# A minibinder at the helical surface of a Streptomyces WhiB regulator

The target, a WhiB family transcriptional regulator from an unclassified Streptomyces: MNRPPAVYQDADKIPFPVFSSPTACRRSPHLFSHDRLTTPTAQADTEQAKRLCAGCPIAASCLKWALAHPSETRVGVWAGTTTRQRAHLRRRLAGRLGTRWVSVIAHRDQRRQPHATRVARSTQAKSAA

The starting design, a 63-residue minibinder: QKVSFSELSEEEQKSIAKEVIEELGMDMDPDELVKLGEKLEKEGPFDKDLKPSFKIYAFVEKL

Folding the sequences together gives this model.
């Protein structure tokens, strides 16, 4: 997969969230990194990871980023979600906002943060032309 | 916690919805979010941990 599909255009305008201290996933990465949930240990670790995300102060921003960046979040727990759950959530977004839902969200975010988004949009528009 | 959303009383359902709305800063009627929870329980991979799942789907619905 050499390029993200057109559906994920403008994903780079949805930044990874920043927080002042290490989150639980950085302290206990083994709970979050299971590719498959075929063993009781993988299942238990995943359930614990989900509980830790429920208390995470950046969970909402993390979920938004993870949904917009499928190639970086192919496996593991992200914002309390599994790969199957993220696929389901992306389908709901596409059904509601259209195939280019990432761009829709990025454009809406620009309206809420005009200074930072205005600068990025100006640069991107010149490049894309 | 093994309680499904539909097994909660209407008052408990609304209390969870109000908490989620407040925590996410949403401009939404709690009754509409309760209806969303009922729909999500029927449709998707709803986790046993009710409030975290509800927050995830409510956030995405308003994203």
């Amino acid at each position: 997969m050499n390029r993200p599909p057109a559906v994920y255009q403008d994903a780079d305008k949805i930044p990874f969230p920043v927080f002042s201290s290490p989150t639980a996933c950085r302290r206990s990465p083994h709970l979050f990194s299971h590719d498959r949930l075929t063993t009781p240990t993988a299942q238990a670790d995943t359930e614990q990871a989900k509980r830790l995300c429920a208390g995470c102060p950046i969970a909402a921003s993390c979920l938004k980023w993870a949904l917009a960046h499928p190639s970086e979040t192919r496996v593991g727990v992200w914002a309390g979600t599994t790969t199957r759950q993220r696929a389901h959530l992306r389908r709901r977004l596409a059904g509601r906002l259209g195939t280019r839902w990432v761009s829709v969200i990025a454009h809406r975010d620009q309206r809420r943060q005009p200074h930072a988004t205005r600068v990025a949009r100006s640069t991107q528009a010149k490049s894309a032309a | 916690q093994k309680v499904s959303f539909s097994e909660l009383s209407e008052e408990e359902q609304k209390s969870i919805a109000k908490e989620v709305i407040e925590e996410l800063g949403m401009d939404m009627d709690p009754d509409e979010l309760v209806k969303l929870g009922e729909k999500l329980e029927k449709e998707g991979p709803f986790d046993k941990d009710l409030k975290p799942s509800f927050k995830i789907y409510a956030f995405v619905e308003k994203l």

The site was largely helical. The target's A60, L63, L89, L93 and I105 formed a nonpolar patch, bordered by H88 and by basic residues including K50, K64, R92, R96 and R108. The binder laid its third helix across this patch, while its second helix and the connecting loop met the border. All structures and binding outcomes here were computed, and none was measured.

Each mutant was compared with its parent, the best design up to that point. Edits always refer to binder residues.

## Helix 3 and the C terminus

The first mutant combined K55→R, F59→L and L63→P. K55 had grazed target A54, and F59 had rested on target A60, L63 and K64. The binder's terminal L63 had touched target K64, L93 and I105, with backbone hydrogen bonds to R96 and R108. Modeling suggested that the edits greatly loosened binding. No reliable pose emerged. Smaller side chains at 59 and 63 may have covered the patch poorly, although no edit was isolated.

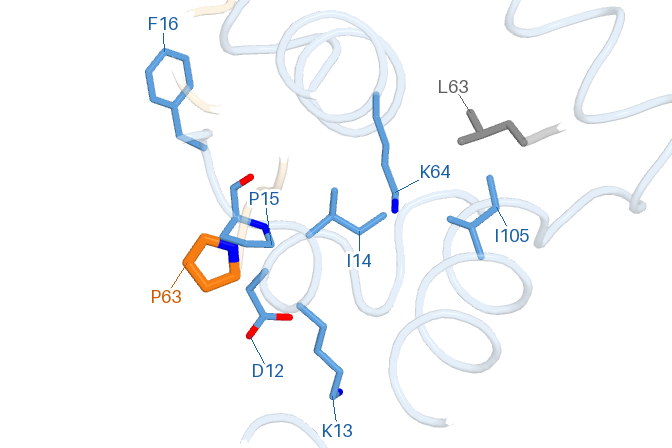
L63→P overlaid on the parent's pose, with the old side chain gray, the new one orange and target residues, including K64 and I105, blue. Each close-up shows one of several predicted models, with close polar atoms joined by dashes; the text goes by what most predictions agree on, which may be fewer bonds.

Y57→D replaced a ring that had lain against target H88 and L89. Binding probably deteriorated, and the binder could not be placed with confidence. A short, charged aspartate was presumably a poor cover for leucine, even on a basic target.

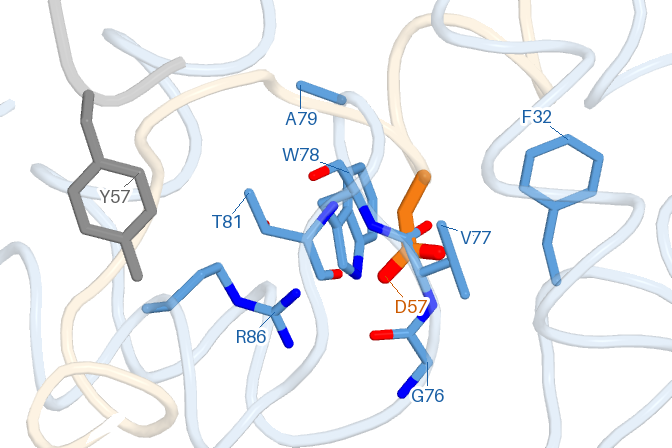
Y57→D overlaid on the parent's pose, with target residues including W78, T81 and R86.

K62→P altered a residue that had only brushed target R96 and R108. This mutant was predicted to fall far below the parent and had no dependable pose. Proline lacks an amide hydrogen and restricts the backbone, so it may have distorted the helix end, where neighboring residues hydrogen-bonded to those arginines.

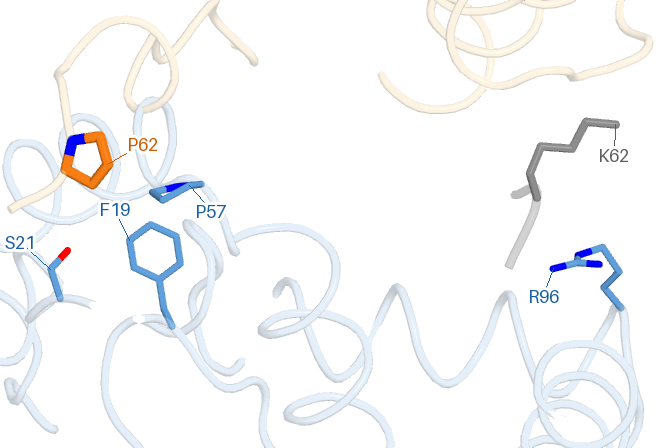
K62→P overlaid on the parent's pose, with target F19, S21, P57 and R96.

L40→S, V60→L and K62→L came together. L40 had leaned on target R92, and K62 had skimmed R96 and R108. V60 had fitted against target L89 and L93, its backbone bonded to R96. The prediction was a much worse binder, with no settled placement. Crowding at 60 or lost packing at 40 could have contributed.

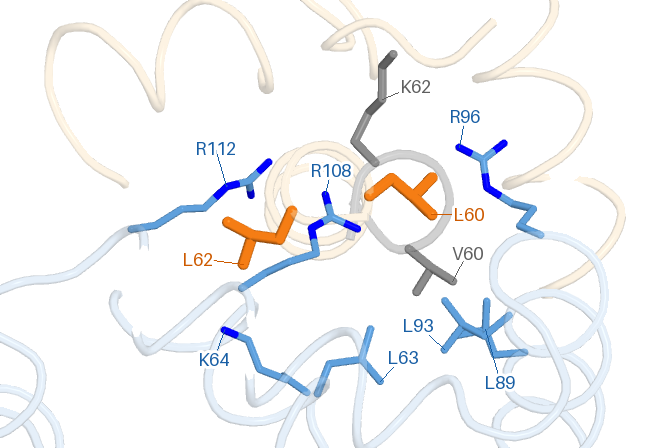
V60→L and K62→L, with target residues including L89, L93, R96 and R108.

P45→A, F59→S and L63→F changed a loop proline that had touched target H88, along with the two side chains that met target K64 and the nonpolar patch. The calculation pointed to much looser binding and gave no trustworthy complex. Serine would have given up most of the surface of F59, and a ring at 63 might not have fitted, but these effects could not be separated from the loss of proline.

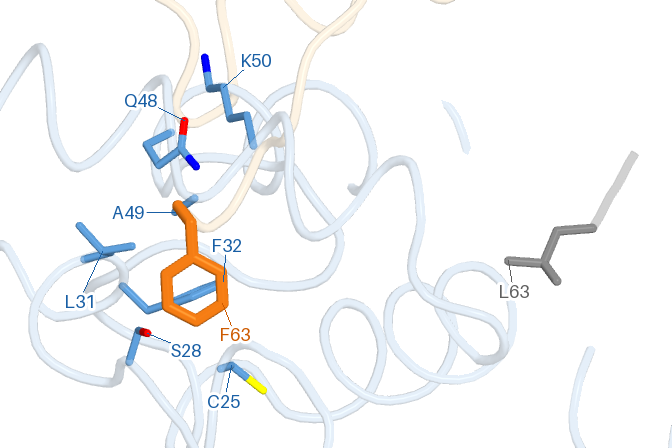
L63→F overlaid on the parent's pose, with target residues including L31, F32 and K50.

## The loops and the basic border

M26→I changed a loop residue with no lasting target contact. Binding probably stayed about the same, and the edit was not kept. Isoleucine also remained clear of the target. Binder Y57 gained a hydrogen bond to target H88, without evident benefit.

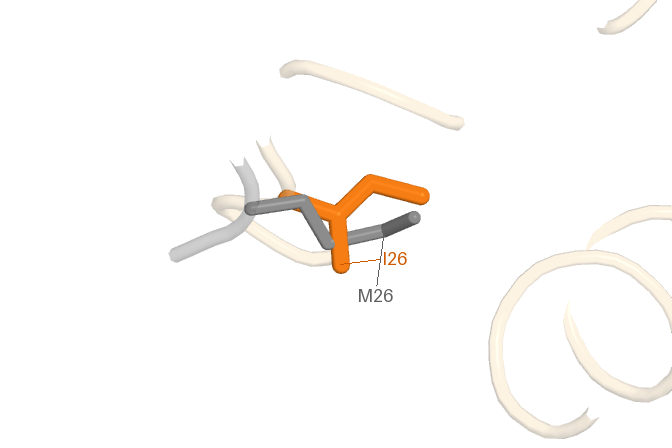
M26→I, with no target residue close enough to draw.

The next mutant carried L40→M, D49→N and K62→A. L40 had contacted target R92, D49 had sat near the like charge of target E47, and K62 had lain at the fringe of R96 and R108. The set was predicted to underperform the parent by a wide margin. No convincing pose was found, so contacts could not explain the loss. Any relief of repulsion at 49 was apparently outweighed.

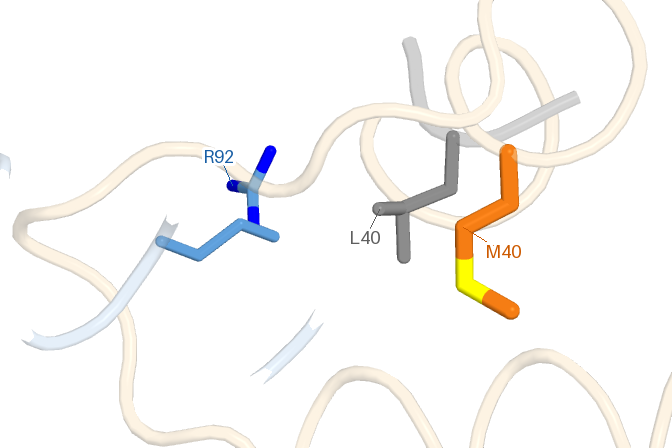
L40→M overlaid on the parent's pose, with target R92.

G44→E added a side chain where a loop glycine had scarcely reached target H88. The prediction was a far better binder, and this mutant became the parent. E44 formed a salt bridge with target R84 and lay against H88. Glutamate probably suited the position because its methylene groups could cover the histidine while its carboxylate reached the arginine.

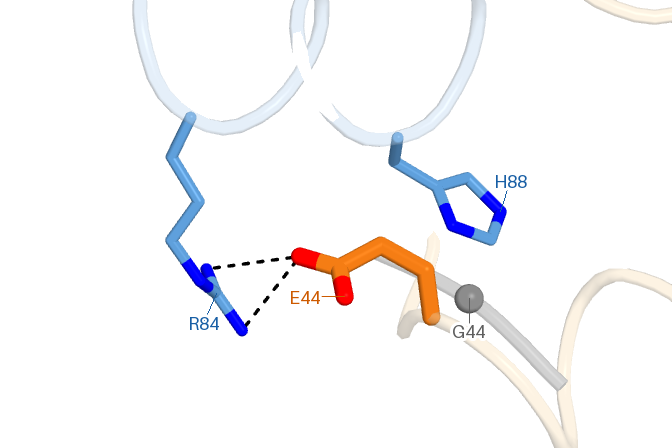
G44→E, with target R84 and H88.

E43→D, E44→L and E61→A altered three acids. E43 and E61 had paired with target R92, the E61 backbone had bonded to R96, and E44 had engaged R84 and H88. The modeled complex suggested much weaker binding. L44 touched target Q85 and H88, but D43 only grazed H88 and A61 hardly met R96. Binder Y57 also left H88. Losing the salt bridges together was the likely cause, and aspartate seemed too short to stand in for glutamate.

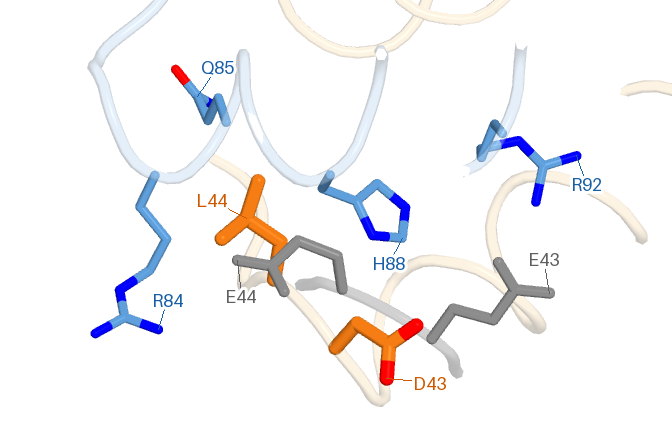
E44→L and E43→D, with target R84, Q85, H88 and R92.

## The faces of helix 3

E44→G, Y57→R and F59→M removed the partner of target R84, the ring on target H88 and L89, and the ring on target A60 and L63. Binding probably deteriorated sharply. M59 still covered its patch and reached target A59, but R57 found no stable partner and G44 merely brushed H88. Binder P45 settled against target R84, Q85 and H88, while binder D47 lost its packing on K50 and its bond to Q85. E61 lost its backbone bond to target R96. Undoing the favorable glutamate probably explained part of the decline.

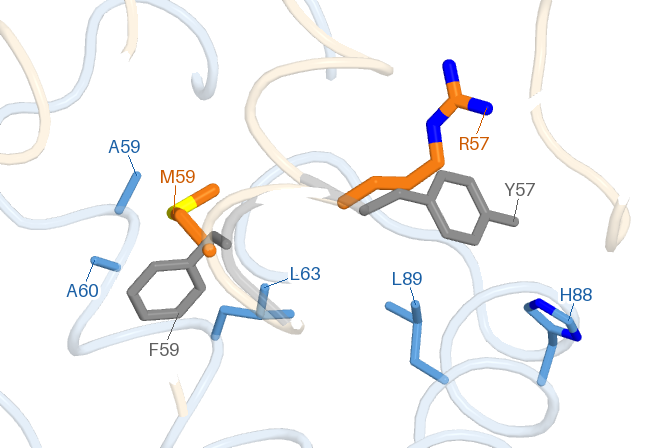
F59→M and Y57→R, with target A59, A60, L63, H88 and L89.

L40→Y, E61→T and L63→I changed two partners of target R92 and the terminal leucine that had nestled among target K64, L93 and I105. In the prediction, this set fell far short of the parent and had no well-defined pose. The lost charge, the bulk at 40 or β-branching near the backbone bonds to target R96 could each have been responsible.

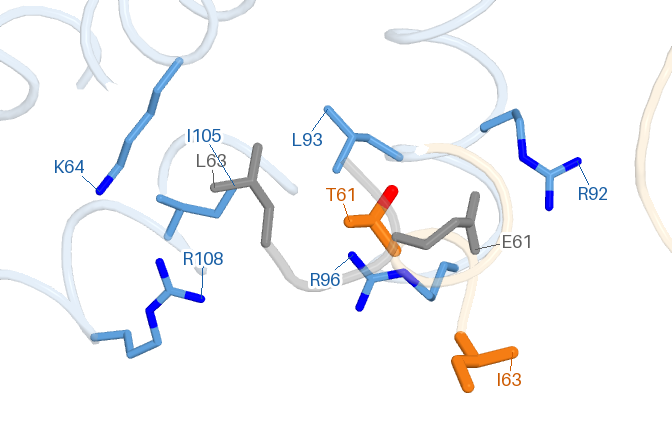
L63→I and E61→T overlaid on the parent's pose, with target K64, R92, L93, R96, I105 and R108.

F54→L changed a helix 3 residue that had made no persistent contact with the target. The computed result was a better binder, which became the parent. L54 made no steady contact either, but binder I56 exchanged a contact with target G80 for one with L89. The helix may have seated differently, though the contacts offered no direct explanation.

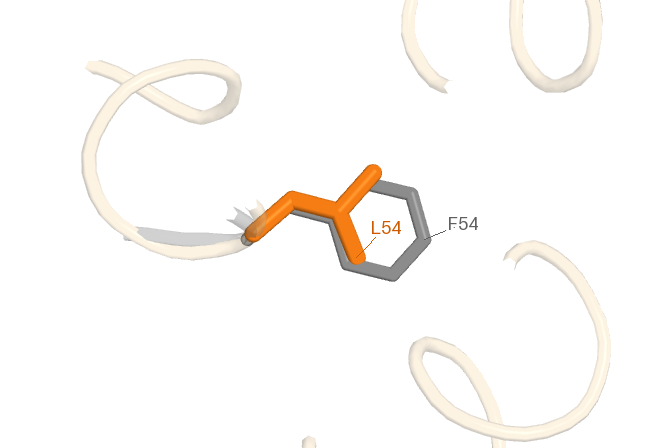
F54→L, with no target residue within drawing range.

K62→S shortened the lysine at the edge of target R96 and R108. The model suggested essentially unchanged binding, and the parent was retained. S62 lightly touched R108, and binder E61 gained a salt bridge with R96. The lysine side chain thus appeared dispensable, supporting a backbone explanation for the earlier proline result.

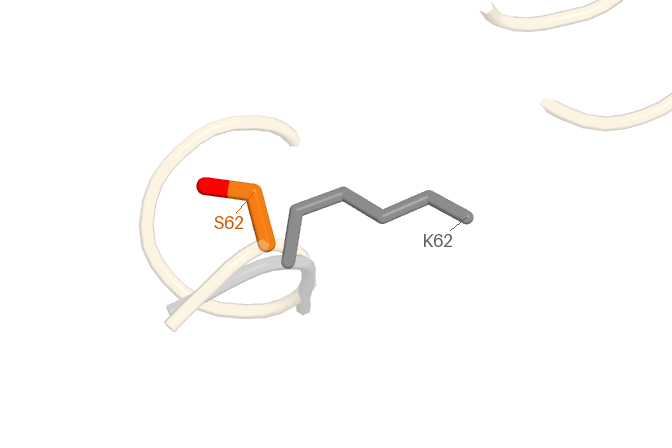
K62→S, with no target residue near enough to show.

## Helix 2 and the target's R92

L40→N put an amide in place of the leucine resting on target R92. Binding probably worsened. N40 kept that packing and hydrogen-bonded to target H88 and R92, while binder E43 gained contact with H88 and E61 paired with R96. However, the salt bridges from binder E43 to target R92 and from binder K48 to target E47 disappeared, as did the packing of Y57 on H88. The new bonds apparently did not repay those losses.

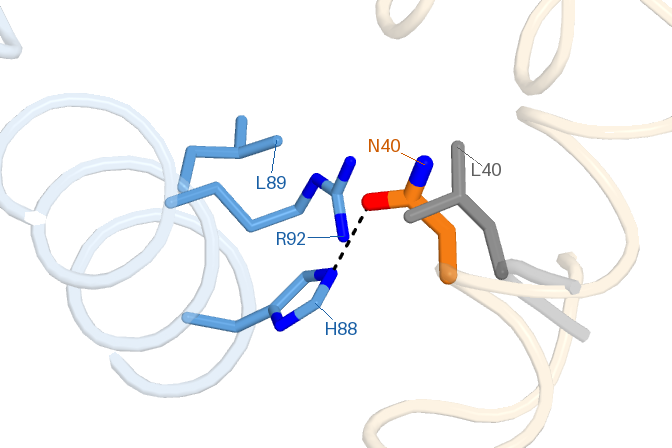
L40→N, with target H88, L89 and R92.

The same L40→N edit was then combined with K39→E and P52→L. K39 had held a positive charge near target R92, L40 had packed against that arginine, and P52 had touched target A54. This set was predicted to outperform the parent, and all three edits were carried forward.

E39 formed a salt bridge with R92, N40 bonded to H88 and R92, and L52 spanned target K50 and A54. As before, binder E43 moved from R92 to H88, Y57 left H88 and E61 paired with R96. Binder F59 traded target K64 for A59. Since L40→N alone had been unfavorable, the gain presumably needed one or both companions. E39 could have turned repulsion into attraction, and L52 could have added buried surface.

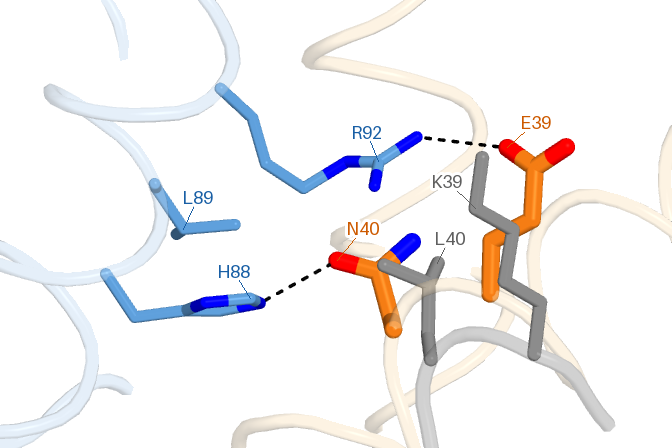
L40→N and K39→E, with target H88, L89 and R92.

N40→S shortened the residue that now linked target H88 and R92. The prediction was a worse binder. Serine hardly reached R92, binder E39 lost its bridge to that arginine, E43 lost a hydrogen bond to H88, and F59 left target A59. E43 returned to R92 and Y57 to H88, apparently without compensating. Asparagine therefore seemed useful within this polar network, although it had not beaten leucine as a lone edit.

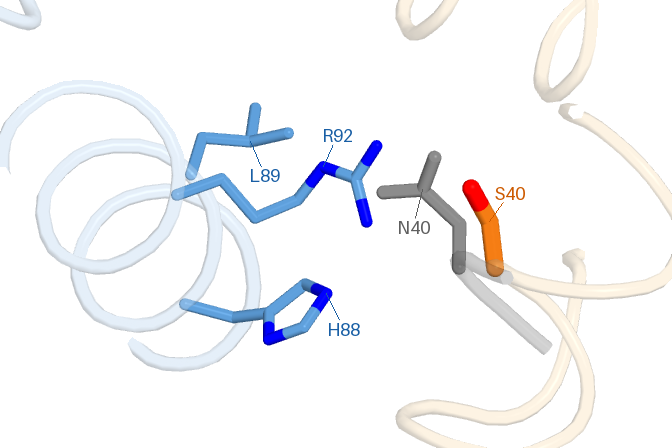
N40→S, with target H88, L89 and R92.

## The nonpolar patch and its edges

E44→Q, L52→M and I56→E changed the partners of target R84 and H88, of K50 and A54, and of T81 and L89, respectively. The modeled complex indicated far looser binding. Q44 hydrogen-bonded to target K50 and Q85 instead of pairing with R84, M52 kept only A54, and E56 lay against target L63 and T81. Binder N40 lost its bond to R92, and D47 and F59 lost some packing. A carboxylate in nonpolar surroundings and a missing salt bridge were both plausible costs.

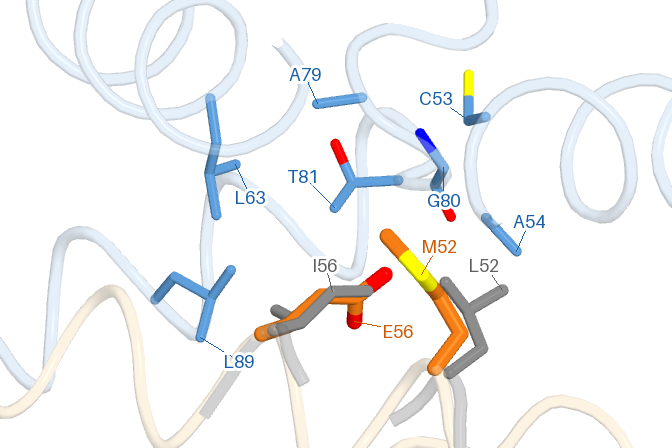
I56→E and L52→M, with target residues including A54, L63, T81 and L89.

E61→L replaced a glutamate that had held target R96 through both its backbone and its side chain. Binding probably deteriorated. The backbone hydrogen bond survived, and binder E44 gained contact with target Q85, but the salt bridge to R96 was gone. The charge at 61 therefore seemed to contribute in its own right.

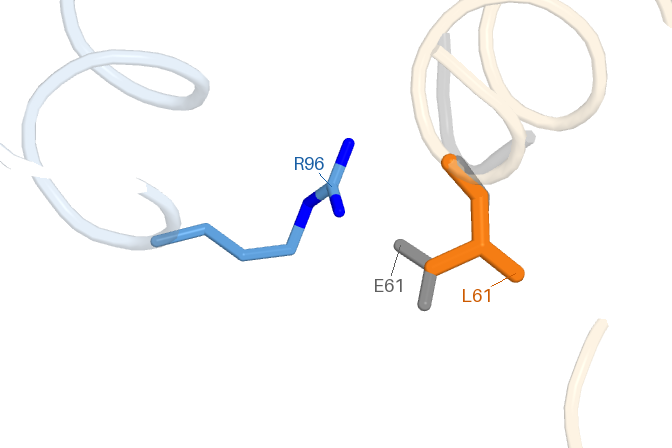
E61→L, with target R96.

## The assembled interface

The best design carried K39→E, L40→N, G44→E, P52→L and F54→L. It was predicted to bind far better than the starting design, with a confidently modeled interface.

Its sequence: QKVSFSELSEEEQKSIAKEVIEELGMDMDPDELVKLGEENEKEEPFDKDLKLSLKIYAFVEKL

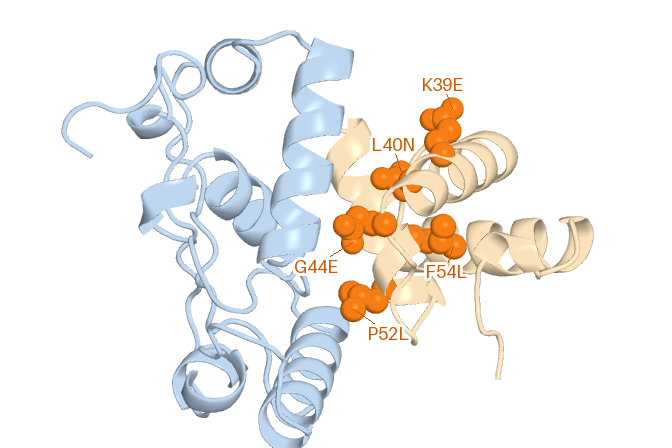
The whole final complex, with the target pale blue, the binder pale orange and the side chains that differ from the start as orange spheres.

The predictions favored a nonpolar helix face surrounded by acids. Binder I56, Y57, V60, F59 and L63 covered the target's patch around L63, L89 and L93, and binder L52 extended the contact to K50 and A54. Leucine was also preferred to phenylalanine at 54, outside the contact surface.

At the border, the clearest preference was for glutamate at 44, facing target R84. Acids at 39, 47 and 61 met target R92, K50 and R96, respectively. Asparagine at 40 linked target H88 and R92, but was favored only in the company of E39 and L52.

The predictions disfavored aspartate at 57, serine at 40, loss of the acid at 61, and proline at 62, beside the backbone bonds to target R96 and R108. Combined edits also argued, less specifically, against placing a charge at 56 or reshaping the side chains at 59, 60 and 63.